Biochemist: What surface does the binder cover on this D,D-heptose 1,7-bisphosphate phosphatase from Alphaproteobacteria?

The target is: MKKNAIFIDRDGVINKLIIVNNKETSPKNFNQFSLNKNAKLAIKILKKNFLTIVITNQPDISRKLMSKDELHKMHNYILKKLLVDDIFACLHDDNDNCNCRKPLPGMILKAEEKWNLNLKKSITVGDSWRDINAGKSAGTKTCYINKKNERRQEINFDFEAPDILSAAKIIDKNYIES

The starting minibinder is: MSEEERRELATHIQTVVGAYREGSSLESIKRFVEFVFEKYRDNPEFIEALIEFFRRAGEEFSDVYRVLEEERRRRRRQ

Predicted complex (target, then binder):
Amino acid sequence: MKKNAIFIDRDGVINKLIIVNNKETSPKNFNQFSLNKNAKLAIKILKKNFLTIVITNQPDISRKLMSKDELHKMHNYILKKLLVDDIFACLHDDNDNCNCRKPLPGMILKAEEKWNLNLKKSITVGDSWRDINAGKSAGTKTCYINKKNERRQEINFDFEAPDILSAAKIIDKNYIES
Amino acid sequence: MSEEERRELATHIQTVVGAYREGSSLESIKRFVEFVFEKYRDNPEFIEALIEFFRRAGEEFSDVYRVLEEERRRRRRQ
Repeated sequence: MKKNAIFIDRDGVINKLIIVNNKETSPKNFNQFSLNKNAKLAIKILKKNFLTIVITNQPDISRKLMSKDELHKMHNYILKKLLVDDIFACLHDDNDNCNCRKPLPGMILKAEEKWNLNLKKSITVGDSWRDINAGKSAGTKTCYINKKNERRQEINFDFEAPDILSAAKIIDKNYIES
Repeated sequence: MSEEERRELATHIQTVVGAYREGSSLESIKRFVEFVFEKYRDNPEFIEALIEFFRRAGEEFSDVYRVLEEERRRRRRQ
């Protein structure tokens, strides 16, 4: 029996970004890592009807800006604190032969095989066009996190929400079992 | 093609274009192309439209067009 999943972007959705030189960027070590408010509640809502699977591009590993040990600390924290069912990370840079780096859908397709998922009834949630296109290319529905409530005509999504908790509530309300 | 198929085609084109411009290797794009060709193996109109887009896209995407043509030739030999 196939299961349904929510694929969730990490940076800016589950965890906070940091600000360096007036620019938002991903945390480089565990001391910089903190969860967004309500991330735990959002995951609890989503777990009612879905496997919860984090998918994240982490090129800072290949760029040598962050160690794998620091990444593991972040992901162990996510697993223990939020109780998500799995995490897939693409550590590749531009020259690696991989299909995992979003907007390519490789992490979603790998999760489908591992968990025997129904992608047509699954949803990809993220704050970037890369997340949305990865989801659509894999055949999921999509939920765009529009944190600044800006009009994004170039991003074609099924649902829109300002944050992960709002997204979880919309997804839960629109859930159709069959 | 249906309206849904046209939207799917646009999505796959955007994924390839975005991945290529961001520096994804041709081998990575080829693996995605193989996925798309398998998914739409019973829809030759879809496959032709995908190839035609990149044939007409000009010199920037000539390598992508070559990947698509090689996959079409490979599947014809099977």

Structural biologist: It covers a target loop from Asp94 to Leu104 and the neighbouring helices carrying Pro105, Leu109, Arg130 and Ser137, using its first two helices and their connecting loop. All structures and binding changes here are computed, not measured.

Biochemist: What does Glu22→Lys do in the binder's first helix?

Structural biologist: Glu22 rests against the target's Trp129 and forms a salt bridge with Arg130. The design ranks lower, and no reliable pose emerges. Lysine probably turns attraction to that arginine into repulsion.

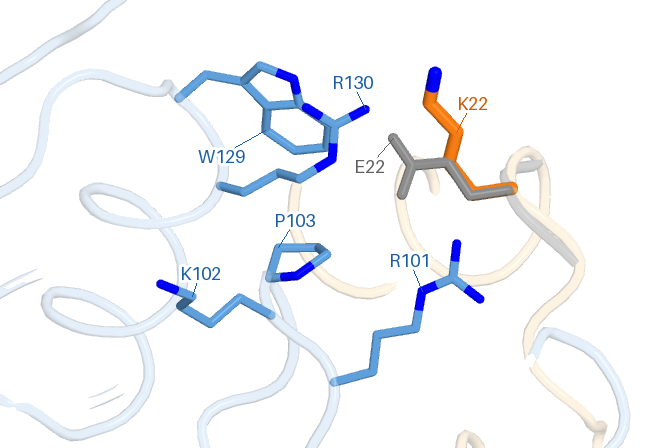
Glu22→Lys overlaid on the earlier pose near Trp129 and Arg130, with the old side chain gray, the new one orange and target residues blue. Throughout, dashed lines are the polar contacts of just the one model drawn; the text goes by what most predictions agree on, which may be fewer bonds.

Biochemist: And Ser28→Phe, in the second helix?

Structural biologist: Ser28 hydrogen-bonds to the target backbone at Asp96 and Cys98. Predicted binding is about the same. The binder shifts, setting the ring against the target's Asp94, Arg101, Pro103 and Leu104. Hydrogen bonds break and form elsewhere, so gains may offset losses.

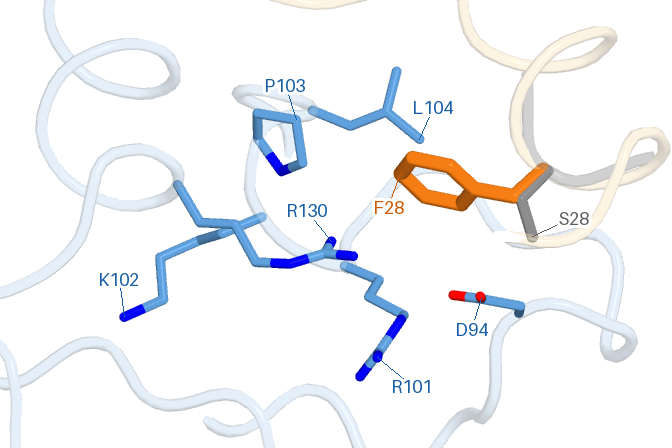
Ser28→Phe near Asp94, Arg101, Pro103 and Leu104, with the old binder overlaid on the new pose.

Biochemist: What about Gln14→Asn with Phe35→Leu?

Structural biologist: Gln14, in the first helix, grazes the target's Asn133; Phe35, in the second, leans on Leu109. The ranking hardly moves. Asparagine still grazes Asn133, and leucine brushes Asn99 and Leu109, perhaps remaining hydrophobic enough to stand in for the ring.

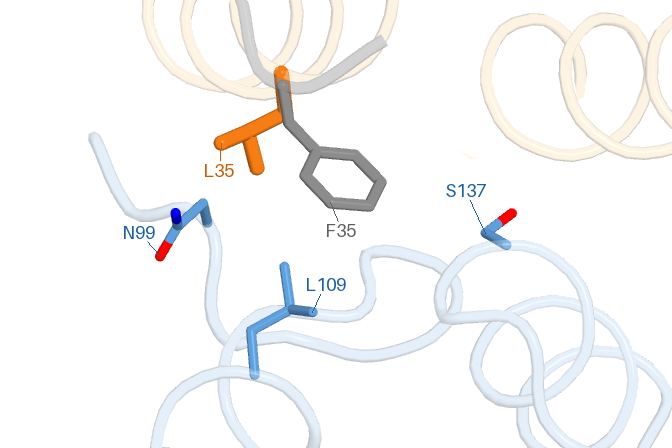
Phe35→Leu beside Asn99, Leu109 and Ser137.

Biochemist: How does Ala19→Ser fare?

Structural biologist: Ala19, in the first helix, sits against the target's Leu104. Predicted binding is weaker, and the binder's placement becomes uncertain. A hydroxyl may be costly to bury against that nonpolar surface.

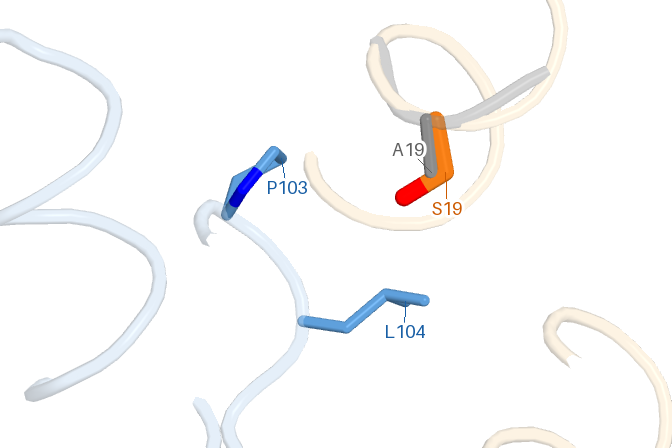
Ala19→Ser overlaid on the earlier pose near Pro103 and Leu104.

Biochemist: What happens with Arg31→Phe?

Structural biologist: Arg31, in the second helix, only skims the target's Asn97, Cys98 and Asn99. This design ranks far higher and becomes the current lead. The ring settles against Cys98 and Asn99, and the binder's Ser25 gains a backbone-to-backbone hydrogen bond with the target's Asp94. A flat, hydrophobic side chain probably covers this loop better than a flexible, charged one.

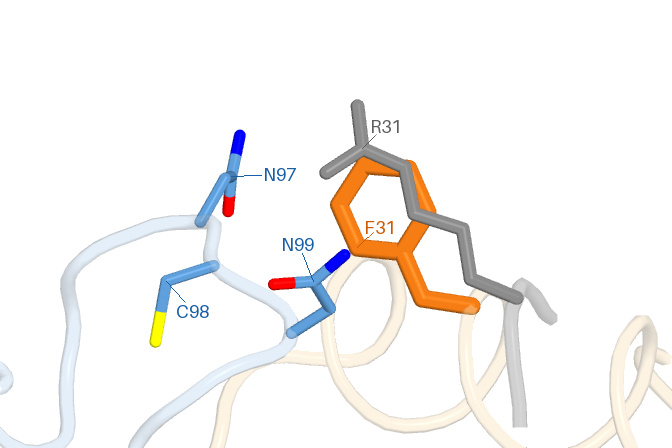
Arg31→Phe beside Asn97, Cys98 and Asn99.

Biochemist: With Phe31 in place, what of Ser28→Arg plus Phe32→Tyr?

Structural biologist: Ser28 bonds to the target loop's backbone, while Phe32, also in the second helix, contacts the target's Leu104, Pro105 and Ser137. The pair is predicted to destabilize the complex greatly, leaving no dependable pose. Burying a new charge or hydroxyl could be responsible, but the replacements cannot be judged separately.

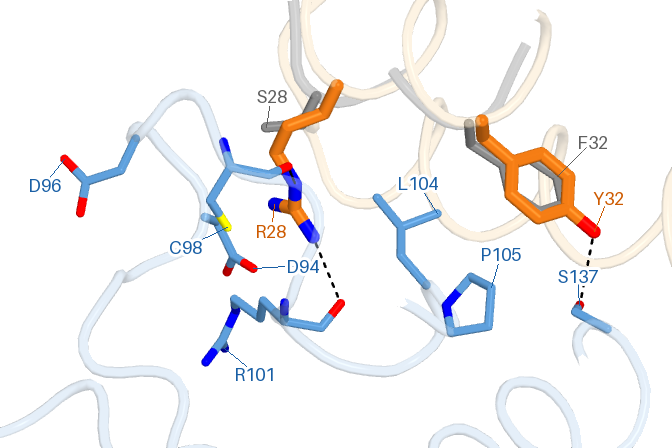
Ser28→Arg and Phe32→Tyr near Asp96, Cys98, Leu104, Pro105 and Ser137.

Biochemist: And Thr15→Leu, in the first helix?

Structural biologist: In the current lead, Thr15 touches the target's Pro103 and hydrogen-bonds to Asn133 and Ser137. The modelled interaction gets much weaker, with no trustworthy arrangement. Leucine lacks the hydroxyl for those bonds and may also crowd the site.

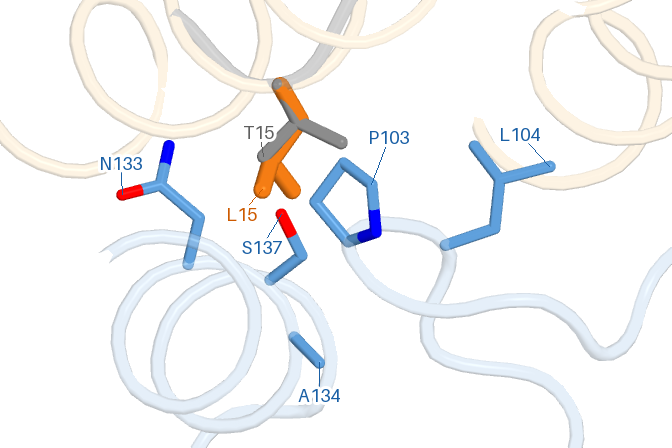
Thr15→Leu overlaid on the earlier pose near Pro103, Asn133 and Ser137.

Biochemist: How about His12→Asn with Phe35→Thr?

Structural biologist: His12, in the first helix, lies against the target's Ser137, and Phe35 against Leu109. The design ranks far lower, and its pose is unresolved. Small, polar threonine may leave Leu109 exposed, though losing the histidine could matter as much.

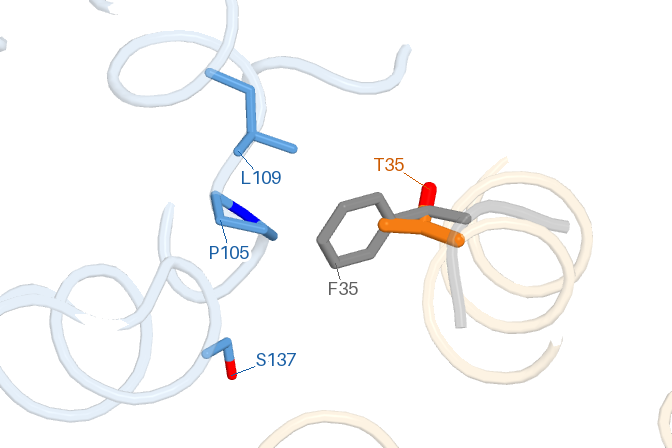
Phe35→Thr near Pro105, Leu109 and Ser137.

Biochemist: What comes of Thr11→Ala with Phe31→Ile?

Structural biologist: Thr11, in the first helix, meets the target's Lys136, and Phe31 covers Cys98 and Asn99. Predicted binding is much weaker. Both new residues keep those partners, and Ala11 adds a backbone hydrogen bond to the target's Ser137, although the binder's Ser25 loses one to the target's Asp96. Branched isoleucine may fit less well than a ring, but neither replacement is isolated.

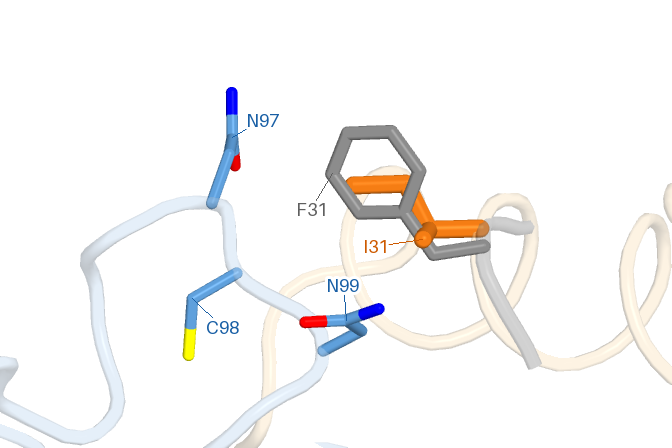
Phe31→Ile beside Asn97, Cys98 and Asn99.

Biochemist: And Thr11→His alone?

Structural biologist: Here only the threonine against the target's Lys136 changes. The design falls far below the current lead. Histidine still meets Lys136, and the binder's Phe35 even gains contact with the target's Pro105, so the contacts don't explain the drop.

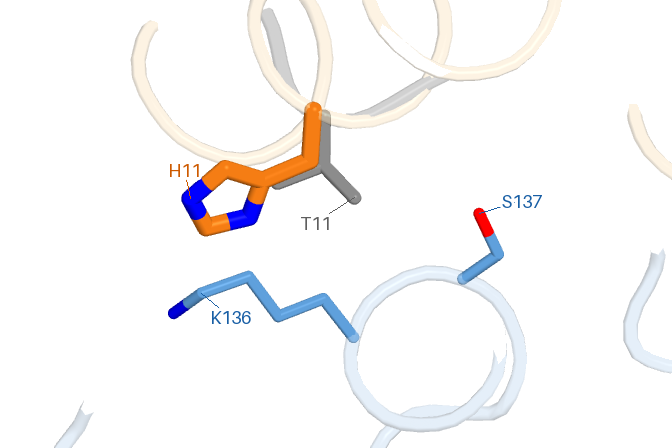
Thr11→His beside Lys136 and Ser137.

Biochemist: What does Glu22→Tyr do together with Phe32→Ile?

Structural biologist: Glu22 pairs with the target's Arg130 and touches and hydrogen-bonds to Trp129, but lies near the similarly charged Asp94. Phe32 contacts the target's Leu104, Pro105 and Ser137. The modelled interaction gets far weaker, and no convincing pose appears. Tyrosine may be too bulky, or isoleucine the wrong shape.

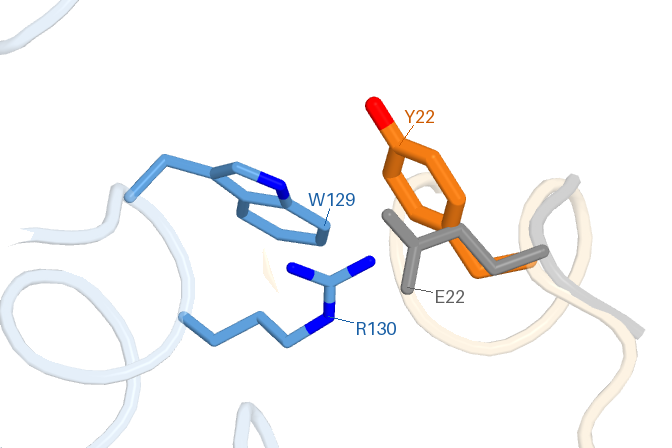
Glu22→Tyr overlaid on the earlier pose near Trp129 and Arg130.

Biochemist: What about Gly23→His, in the binder's loop?

Structural biologist: Gly23 lightly touches the target's Asp94 and Asn95. The replacement ranks lower. Histidine makes the same faint contacts, and the binder's Glu22 no longer sits near the target's Asp94, which doesn't explain a loss. The turn may need glycine's backbone flexibility.

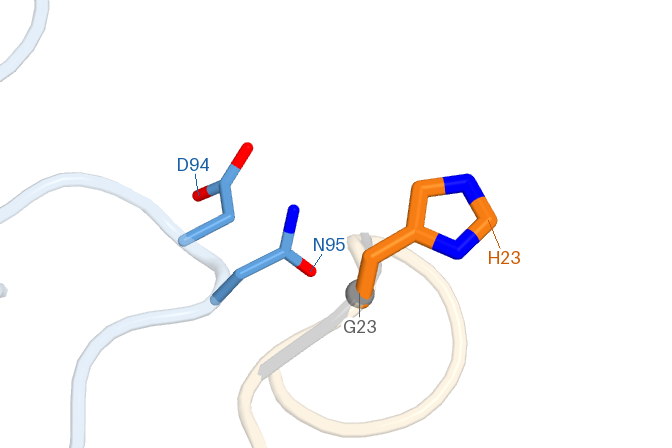
Gly23→His beside Asp94 and Asn95.

Biochemist: How does Phe35→Tyr fare?

Structural biologist: Phe35 rests on the target's Leu109. Tyrosine is predicted to stabilize the complex, and this becomes the current lead. It keeps Leu109, reaches Pro105 and hydrogen-bonds to the backbone of Ser137. Adding a polar anchor while keeping the ring apparently outweighs the loss of the backbone bond between the binder's Ser25 and the target's Asp94.

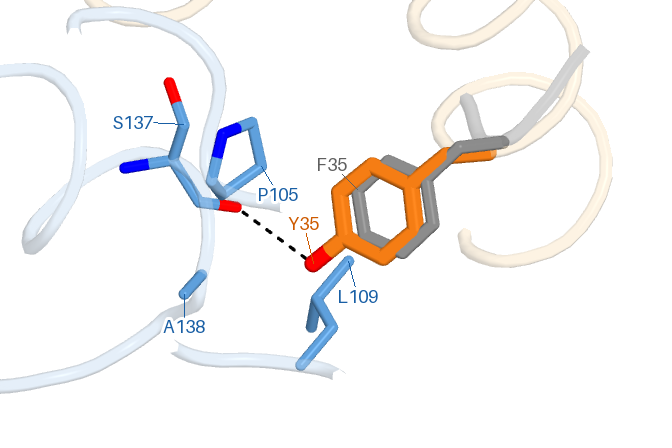
Phe35→Tyr beside Pro105, Leu109 and Ser137.

Biochemist: On that background, what of Glu22→Gln with Phe32→His?

Structural biologist: Glu22 still contacts the target's Trp129 and Arg130, close to Asp94, while Phe32 meets Leu104, Pro105 and Ser137. Predicted binding is stronger, so both replacements enter the current lead. Gln22 hydrogen-bonds to Arg130, and His32 stays against Leu104 and Pro105, though the binder's Thr15 loses its bond to the target's Asn133. Neutral glutamine may relieve repulsion from Asp94 without repelling Arg130 as lysine would, but neither replacement can take sole credit.

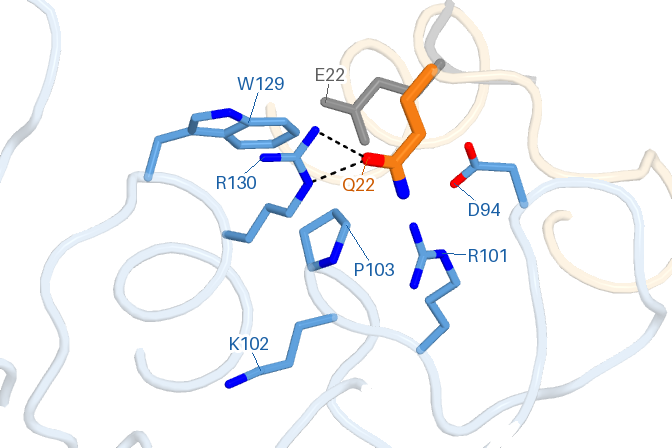
Glu22→Gln near Asp94, Trp129 and Arg130.

Biochemist: And Lys39→Arg, in the second helix?

Structural biologist: Lys39 hydrogen-bonds to the backbone of the target's Ser137. The modelled interaction is essentially unchanged, so lysine stays. Arginine makes the same bond, suggesting either long, basic donor serves.

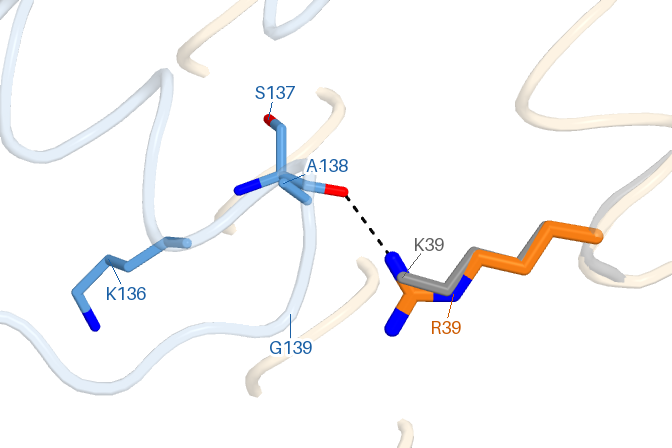
Lys39→Arg near Lys136, Ser137 and Ala138.

Biochemist: Which design is best overall?

Structural biologist: The one combining Arg31→Phe, Phe35→Tyr, Glu22→Gln and Phe32→His. It ranks far higher than the start, with a confidently predicted interface.

Its sequence is: MSEEERRELATHIQTVVGAYRQGSSLESIKFHVEYVFEKYRDNPEFIEALIEFFRRAGEEFSDVYRVLEEERRRRRRQ

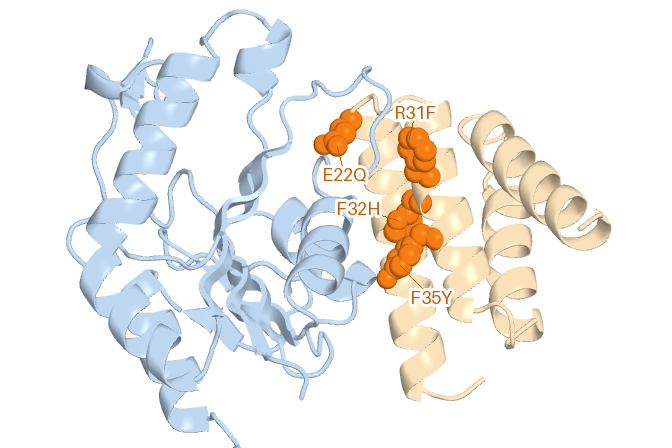
The final complex, with the target pale blue, the binder pale orange and side chains that differ from the start as orange spheres.

Biochemist: So what does this target want from a binder?

Structural biologist: The predictions favor rings along the binder's second helix: Phe31 over the target's Cys98 and Asn99, His32 against Leu104 and Pro105, and Tyr35 on Leu109, also bonding to the Ser137 backbone. On the first helix, they favor compact Thr11 by the target's Lys136, hydrogen-bonding Thr15 by Ser137 and small, nonpolar Ala19 by Pro103. Binder position 22 suits a polar partner for the target's Arg130, with glutamine favored alongside His32. The binder's Ser25 and Ser28 bond to the target loop, while position 39 accepts lysine or arginine.

In the binder, the predictions argue against histidine at 11 or 23, leucine at 15, serine at 19 and lysine at 22. Arginine at 28, isoleucine at 31, tyrosine or isoleucine at 32 and threonine at 35 are also suspect, but each appears only in a pair, so its own effect remains uncertain.